Q: The target is a SAV-6107-like HEPN domain-containing protein from Streptomyces, possibly just one domain of it: MITTQSHRRLNRAQIRTDLCKAVDAYVLIPPIHETARLIARLTRHLTGLIRLTERQAAACAPESVDRWMRLASLERARVALGKRPEPDAEGAADHALTLYWALFELIDYLRDPT

The starting binder is a nanobody: EVQLVESGGGLVQPGGSLTLSCAASGFISDEDVNAWYRQAPGKKRELVAYIAFDGRTTYMDSVKGRFTISRDNAKNSVYLQMNSLRAEDTAVYYCAKITMNRYYIGGRRKTYWGQGTLVTVSS

Computed backbone of the complex, before any changes:
């Protein structure tokens, strides 16, 4: 069955739900399998927000503060994606927090038109 | 250095109420998680509730609807309101501050603990 649903738009509410779960994982340090699934979702969210933020930066005036802020946020987000966590439950929890901060920073660029 | 001091513990009858307070001093980050843990005799320390910097709260299932965590940032204080107390709530209660350092400011998680305050629920 081929769905007619086109691409996925970023869902602010779903991202915020997984941000809450990242704090839970950081505090509770659940079994690594559980946190690994969360990390996969956080990574997909972050990749989507990076793409959005890149498009916004390209549309900003050169040398504008808005462009510089976005480029700096993107650099931090790419560093977060590139980190290699320790392969245990605590390392996974720490990585979920790393992704949390990157998402928390970029989610502010995800705004509805009005 | 961060110091946490709990107060408000004591002896209460089942169905009673207590308010625990936790005063923090030293260098305080408003982005950290504030939590309450408890440890009953012969058991491991367990999370009771936490409040994140954005005000979101989480409770263990056995205390939902009976306990409320709150925070007063102006007083650097965290509270645990405990209502409808039960014998199984008897424990030493610890407040905790769990670092959520932003921008990769070194180190892994650091947790600061208070000394604990005893809550005894007994008929």
């Amino acid at each position: 069955m081929i769905t007619t649903q086109s691409h996925r738009r970023l869902n602010r509410a779903q991202i915020r739900t997984d941000l809450c779960k990242a704090v839970d994982a950081y505090v509770l340090i659940p079994p690594i399998h559980e946190t690994a699934r969360l990390i996969a979702r956080l990574t997909r969210h972050l990749t989507g927000l990076i793409r959005l933020t890149e498009r916004q930066a390209a549309a900003c005036a050169p040398e504008s503060v808005d462009r510089w802020m976005r480029l700096a946020s993107l650099e931090r987000a790419r560093v977060a994606l590139g980190k290699r966590p320790e392969p245990d439950a605590e390392g996974a929890a720490d990585h979920a927090l790393t992704l949390y901060w990157a998402l928390f920073e970029l989610i502010d660029y995800l705004r509805d038109p009005t | 250095e961060v110091q946490l001091v709990e107060s408000g513990g004591g002896l209460v009858q089942p169905g009673g109420s207590l308010t625990l307070s936790c005063a923090a001093s030293g260098f305080i980050s408003d982005e950290d998680v504030n939590a309450w843990y408890r440890q009953a005799p012969g058991k491991k320390r367990e999370l009771v509730a936490y409040i994140a910097f954005d005000g979101r709260t989480t409770y263990m299932d056995s205390v939902k609807g009976r306990f409320t965590i709150s925070r007063d940032n102006a007083k650097n204080s965290v509270y645990l309101q405990m209502n409808s107390l039960r014998a199984e709530d008897t424990a030493v209660y610890y407040c905790a501050k769990i670092t959520m350092n932003r921008y990769y400011i070194g180190g892994r998680r650091k947790t600061y603990w208070g000394q604990g305050t005893l809550v005894t629920v007994s008929s």

Where do they meet?

A: On a mostly helical site, including the target's C20, V23, D24, Y26 and V27 along one stretch and L97, Y100, W101 and F104 along another. All three binder CDR loops take part, as does framework residue L47. Numbering is sequential along each chain, with no antibody scheme. Every structure and outcome here is computed, and none is measured.

Q: Each trial edits the template, the best design so far. Binder T58 in CDR2 only grazes the target's D24. How would binding shift with T to N at position 58?

A: It would likely weaken, so the template stays. Asparagine also just grazes D24, and the contacts don't explain the loss.

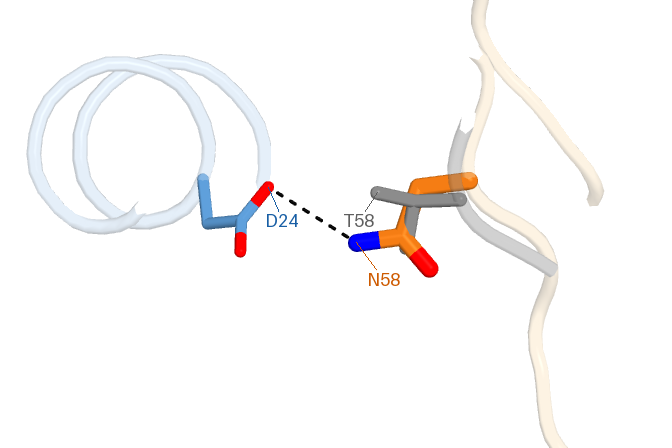
T to N at position 58 near target D24, with the old side chain gray, the new one orange and target residues blue. The close-ups each come from a single predicted structure, whose polar contacts are dashed; only those that persist from model to model count as bonds in the text.

Q: Binder A52 in CDR2 brushes the target's V23. If we swap A to W at position 52, does the binder hold on differently?

A: Not really, by prediction, so alanine stays. Tryptophan rests against target V23 and Y100 and hydrogen-bonds to Y100, but binder M100 loses its contact with that tyrosine. Gain and loss may cancel.

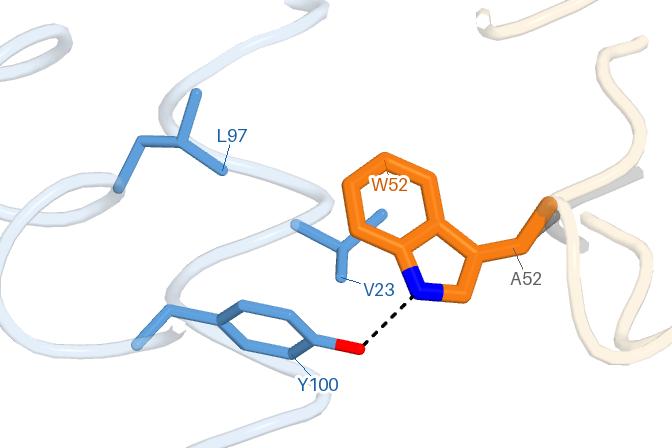
A to W at position 52, with target V23, L97 and Y100.

Q: Binder Y50 in CDR2 lies against the target's V23, D24 and V27, hydrogen-bonding to D24. If the template acquires Y to I at position 50, which way does binding move?

A: Sharply downward, most likely, and the edit is dropped. No reliable bound arrangement emerges. Isoleucine presumably lacks both the ring's reach and the hydroxyl that suits D24.

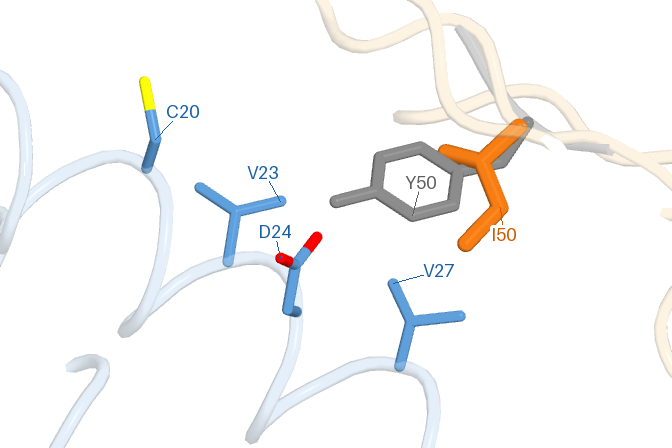
Y to I at position 50, overlaid on the template's pose, with target V23, D24 and V27.

Q: In CDR3, binder Y104 contacts the target's V79. How would binding respond to Y to N at position 104?

A: It would probably not shift, and the template stands. Asparagine only skims target T98, which suggests the V79 contact contributes little.

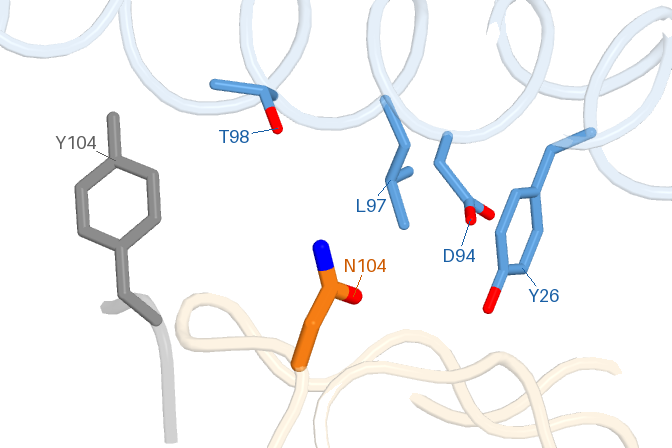
Y to N at position 104, the old binder overlaid on the new pose, with target D94, L97 and T98.

Q: Back at binder A52, with its faint touch on target V23, does A to N at position 52 change the hold?

A: Yes, it is predicted to hold better, and this becomes the template. Asparagine settles against V23, though binder Y103 loses contact with target R76. A modest, neutral side chain may fill this space without crowding its neighbours.

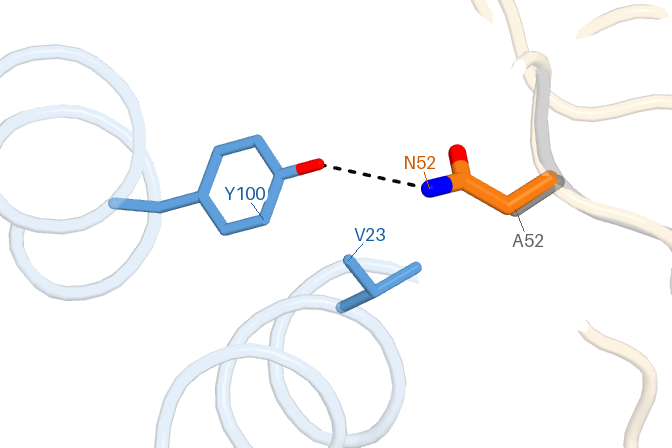
A to N at position 52, with target V23 and Y100.

Q: Binder D54 in CDR2 scarcely reaches the target's Y100. Which direction would D to Y at position 54 take binding?

A: Downward, most likely, so aspartate stays. Tyrosine picks up a contact with target C20, which leaves the decline unexplained.

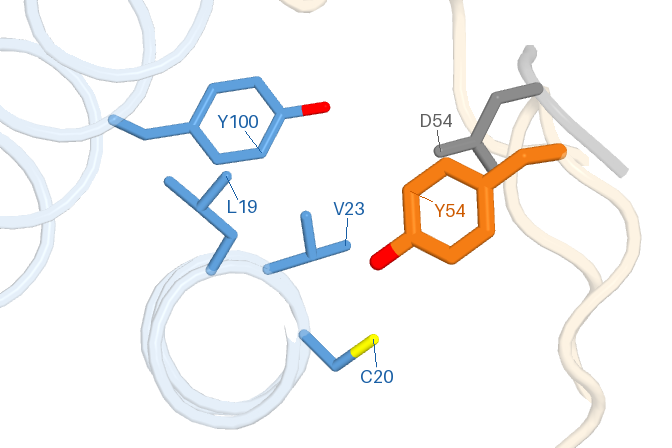
D to Y at position 54, with target L19, C20, V23 and Y100.

Q: Binder I105 in CDR3 meets the target's V79, A80, K83 and T98, and its backbone hydrogen-bonds to K83. How would binding shift with I to L at position 105?

A: It would probably stay level, and the edit is not kept. Leucine retains only V79, so the other contacts seem dispensable.

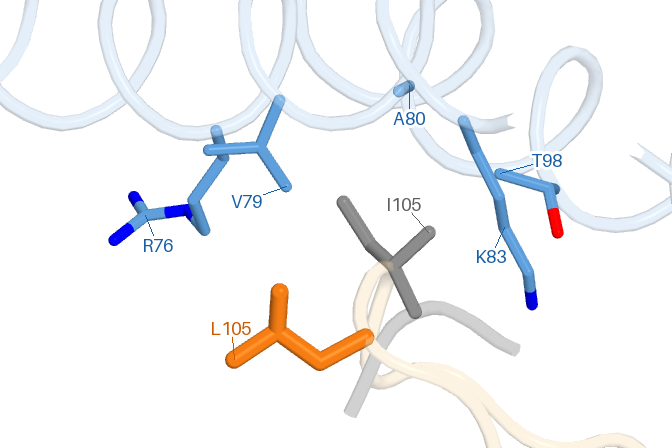
I to L at position 105, with target V79, A80, K83 and T98.

Q: Binder Y50 now touches target V23 and V27 and hydrogen-bonds to both the side chain and backbone of target D24. Does Y to H at position 50 alter the grip?

A: Yes, the predicted grip is far weaker, so tyrosine stays. The variant cannot be placed on the target with confidence. Histidine is aromatic and polar, but may be too short to make the same bonds.

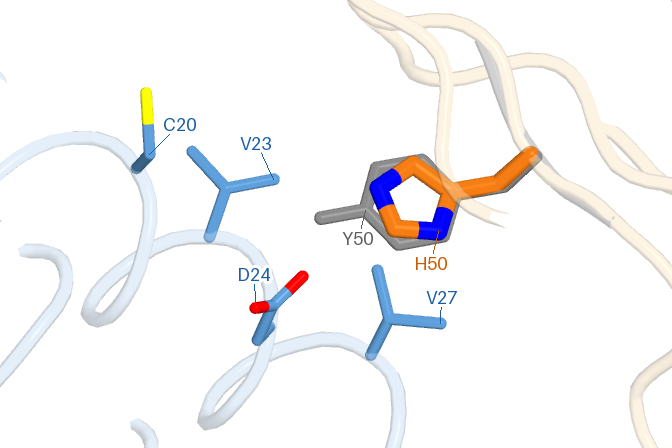
Y to H at position 50, overlaid on the template's pose, with target V23, D24 and V27.

Q: Binder R56 in CDR2 leans on the target's C20. Supposing the template takes R to Y at position 56, where does binding go?

A: Upward, most likely, and the edit is carried forward. Tyrosine keeps C20 and adds packing and a hydrogen bond with target D24, while binder I105 loses its packing against target K83. The ring plausibly positions its hydroxyl to donate to the aspartate.

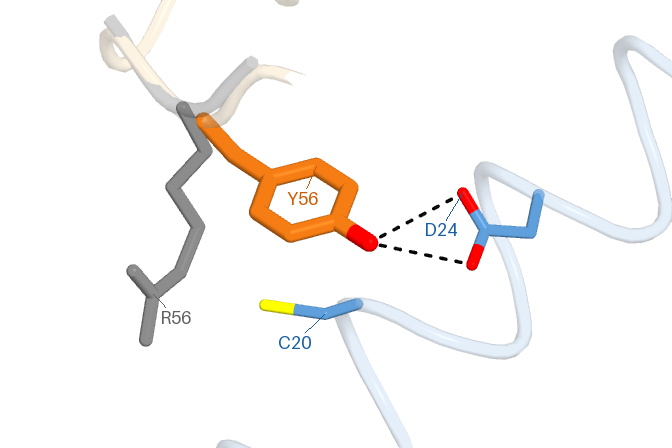
R to Y at position 56, with target C20 and D24.

Q: Binder Y103 in CDR3 touches the target's R76 in this template. What would Y to W at position 103 do to binding?

A: Probably nothing, so the template is unchanged. Tryptophan spreads across target R76, V79, A80, K83 and T98, but covering more of this patch brings no evident benefit.

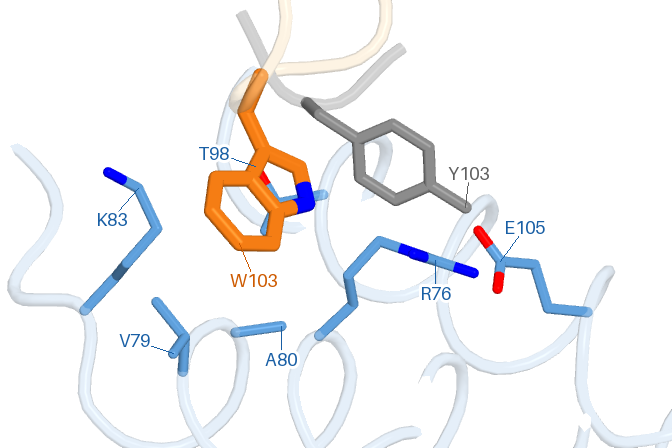
Y to W at position 103, with target R76, V79, A80, K83 and T98.

Q: Binder Y56 contacts target C20 and D24, with a hydrogen bond to the latter. If we swap Y to F at position 56, is the hold any different?

A: Yes, it is expected to loosen, and tyrosine is retained. Phenylalanine keeps C20 but loses D24. Since only the hydroxyl is removed, that group probably accounts for tyrosine's advantage.

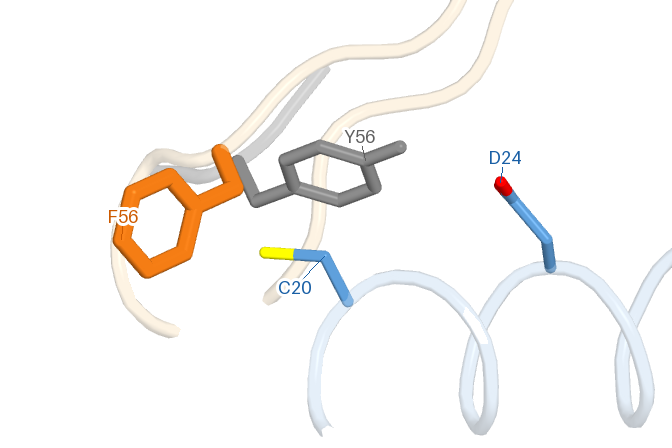
Y to F at position 56, with target C20 and D24.

Q: Binder M100 in CDR3 nestles among the target's Y26, L97, Y100 and W101, its backbone hydrogen-bonding to W101. Which way would M to G at position 100 move binding?

A: Steeply downward, most likely, so methionine stays. Glycine keeps only the backbone bond. Binder F53 and I105 gain contacts, while binder L47 and Y50 lose some. The likely cost is an emptied hydrophobic pocket, perhaps along with a floppier loop.

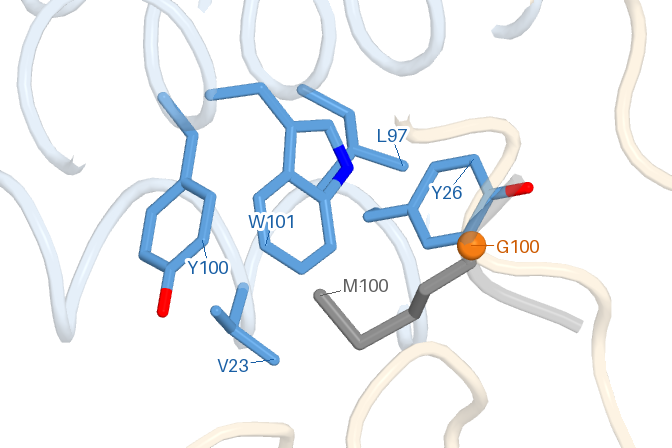
M to G at position 100, with target Y26, L97, Y100 and W101.

Q: Binder V33 in CDR1 sits against the target's V27. How would binding shift with V to L at position 33?

A: It would likely weaken, and the edit is set aside. Leucine still meets V27, but binder M100 loses contact with target Y100. The extra bulk may disturb the fit nearby.

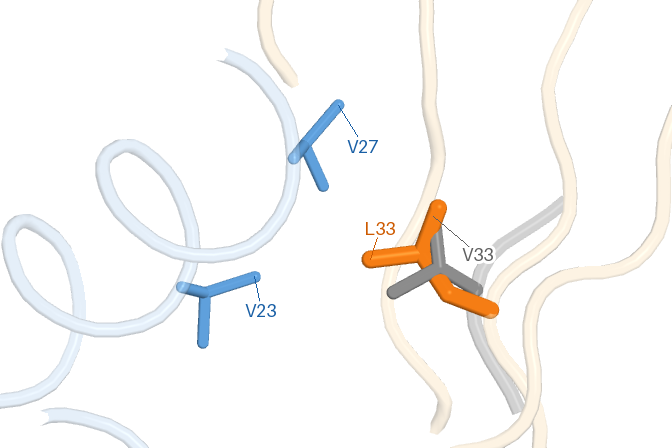
V to L at position 33, with target V23 and V27.

Q: Binder R109 in CDR3 lies against target Y26 and I29, hydrogen-bonds to the backbone of Y26 and forms a salt bridge with target D94. Does R to N at position 109 change the hold?

A: Yes, the modelled hold weakens, so arginine stays. Asparagine touches Y26 and bonds to it through its own backbone, but loses I29 and D94. The binder shifts, bringing its Y37 onto the target and taking its V33 off target V27. Arginine's length and charge may help set the orientation.

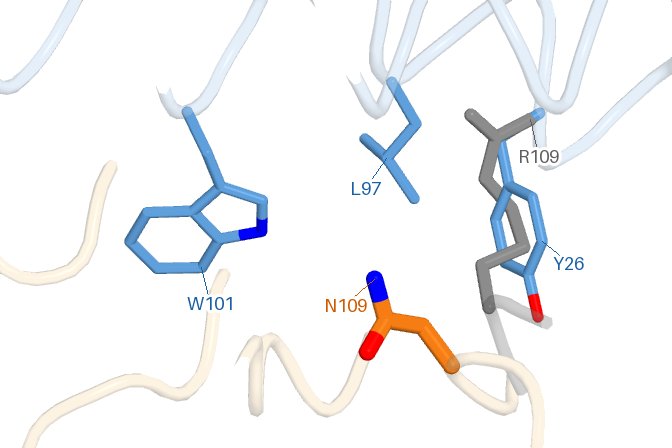
R to N at position 109, the old binder overlaid on the new pose, with target Y26, L97 and W101.

Q: Binder R108 pairs with target D94 in the starting design but has no lasting contact in this template. Where would R to N at position 108 send binding?

A: Probably nowhere, and the template stands. Asparagine finds no steady partner either, so there seems little to gain or lose.

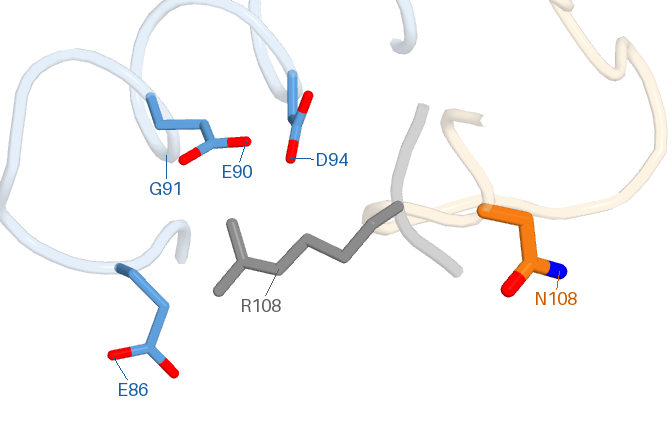
R to N at position 108, with target E86, E90 and D94.

Q: Binder Y50 still covers target V23, D24 and V27 and hydrogen-bonds to D24. How would binding shift with Y to K at position 50?

A: It would likely weaken greatly, so the edit is dropped. Lysine forms a salt bridge with D24 and keeps V27, but loses V23, and binder Y56 is parted from D24. A charge pair apparently cannot replace the ring and hydroxyl together.

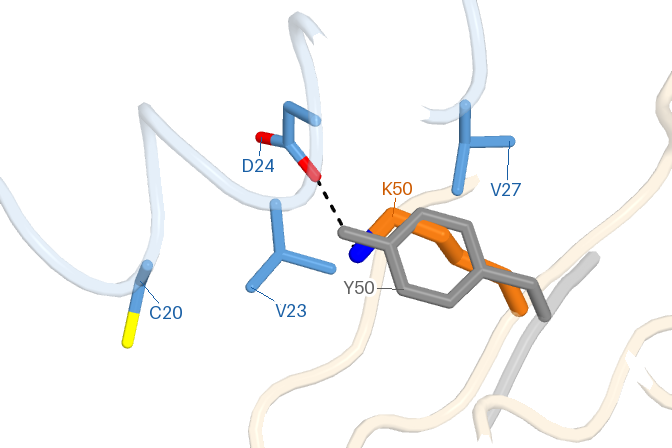
Y to K at position 50, with target V23, D24 and V27.

Q: Binder N101 in CDR3 makes glancing contact with the target's W101. If we swap N to P at position 101, does the binder hold on differently?

A: Yes, it is predicted to hold better, and this becomes the template. The proline backbone accepts a hydrogen bond from W101, and binder Y103 gains contact with target A102. Proline may stiffen the loop in a shape that suits the site.

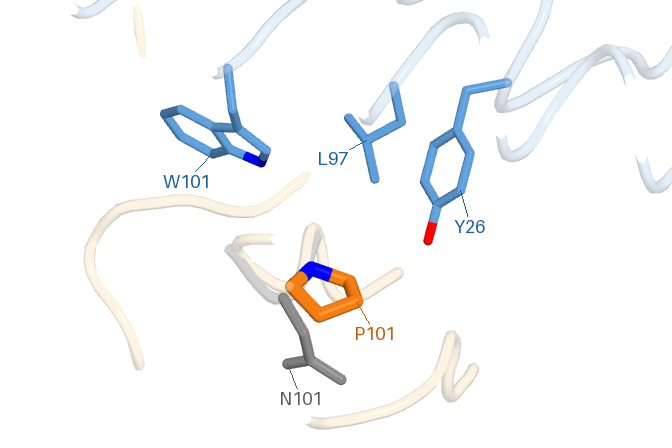
N to P at position 101, with target Y26, L97 and W101.

Q: Binder N52 rests on the target's V23. If the template acquires N to D at position 52, which way does binding move?

A: Downward, most likely, so asparagine stays. Aspartate forms a salt bridge with target R16 and the pose changes: binder Y37 gains contacts, while binder E31 and V33 lose theirs. The two side chains are similar in size, so the charge probably draws the binder into a poorer fit.

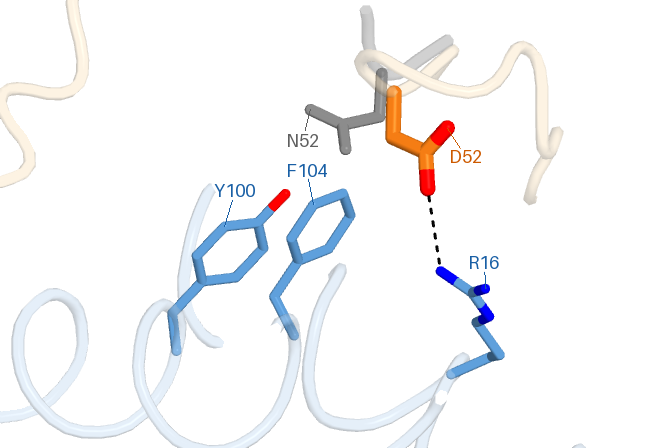
N to D at position 52, the old binder overlaid on the new pose, with target R16, Y100 and F104.

Q: Which design comes out best overall?

A: The one combining A to N at position 52, R to Y at position 56 and N to P at position 101. Its predicted binding is far better than the start's, and its interface is modelled with confidence.

Its sequence is: EVQLVESGGGLVQPGGSLTLSCAASGFISDEDVNAWYRQAPGKKRELVAYINFDGYTTYMDSVKGRFTISRDNAKNSVYLQMNSLRAEDTAVYYCAKITMPRYYIGGRRKTYWGQGTLVTVSS

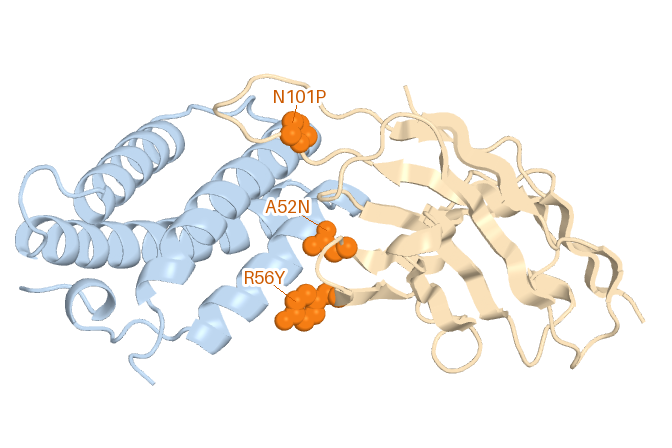
The whole final complex, with the target pale blue, the binder pale orange and side chains that differ from the start as orange spheres.

Q: So what does this target want from a binder?

A: In CDR2, the predictions favor neutral side chains that combine packing with polarity around the target's C20, V23, D24 and V27. Binder position 50 needs tyrosine, with isoleucine, histidine and lysine all faring far worse. Position 52 does best with asparagine. Position 56 prefers tyrosine, although in the final model it touches only target C20, while binder Y50 and T58 supply the hydrogen bonds to D24.

In the binder's CDR3, they favor hydrophobic M100 among the target's Y26, L97, Y100 and W101, a rigid proline at 101, and the long R109 beside target Y26. The edits at binder positions 103, 104, 105 and 108 make little predicted difference.

They argue against stripping the side chain from binder position 100, shortening 109, adding bulk at 33 or 54, placing asparagine at 58 or putting a negative charge at 52. Added contacts and salt bridges bring no predicted gain here when they displace the packing around the target's V23 and V27.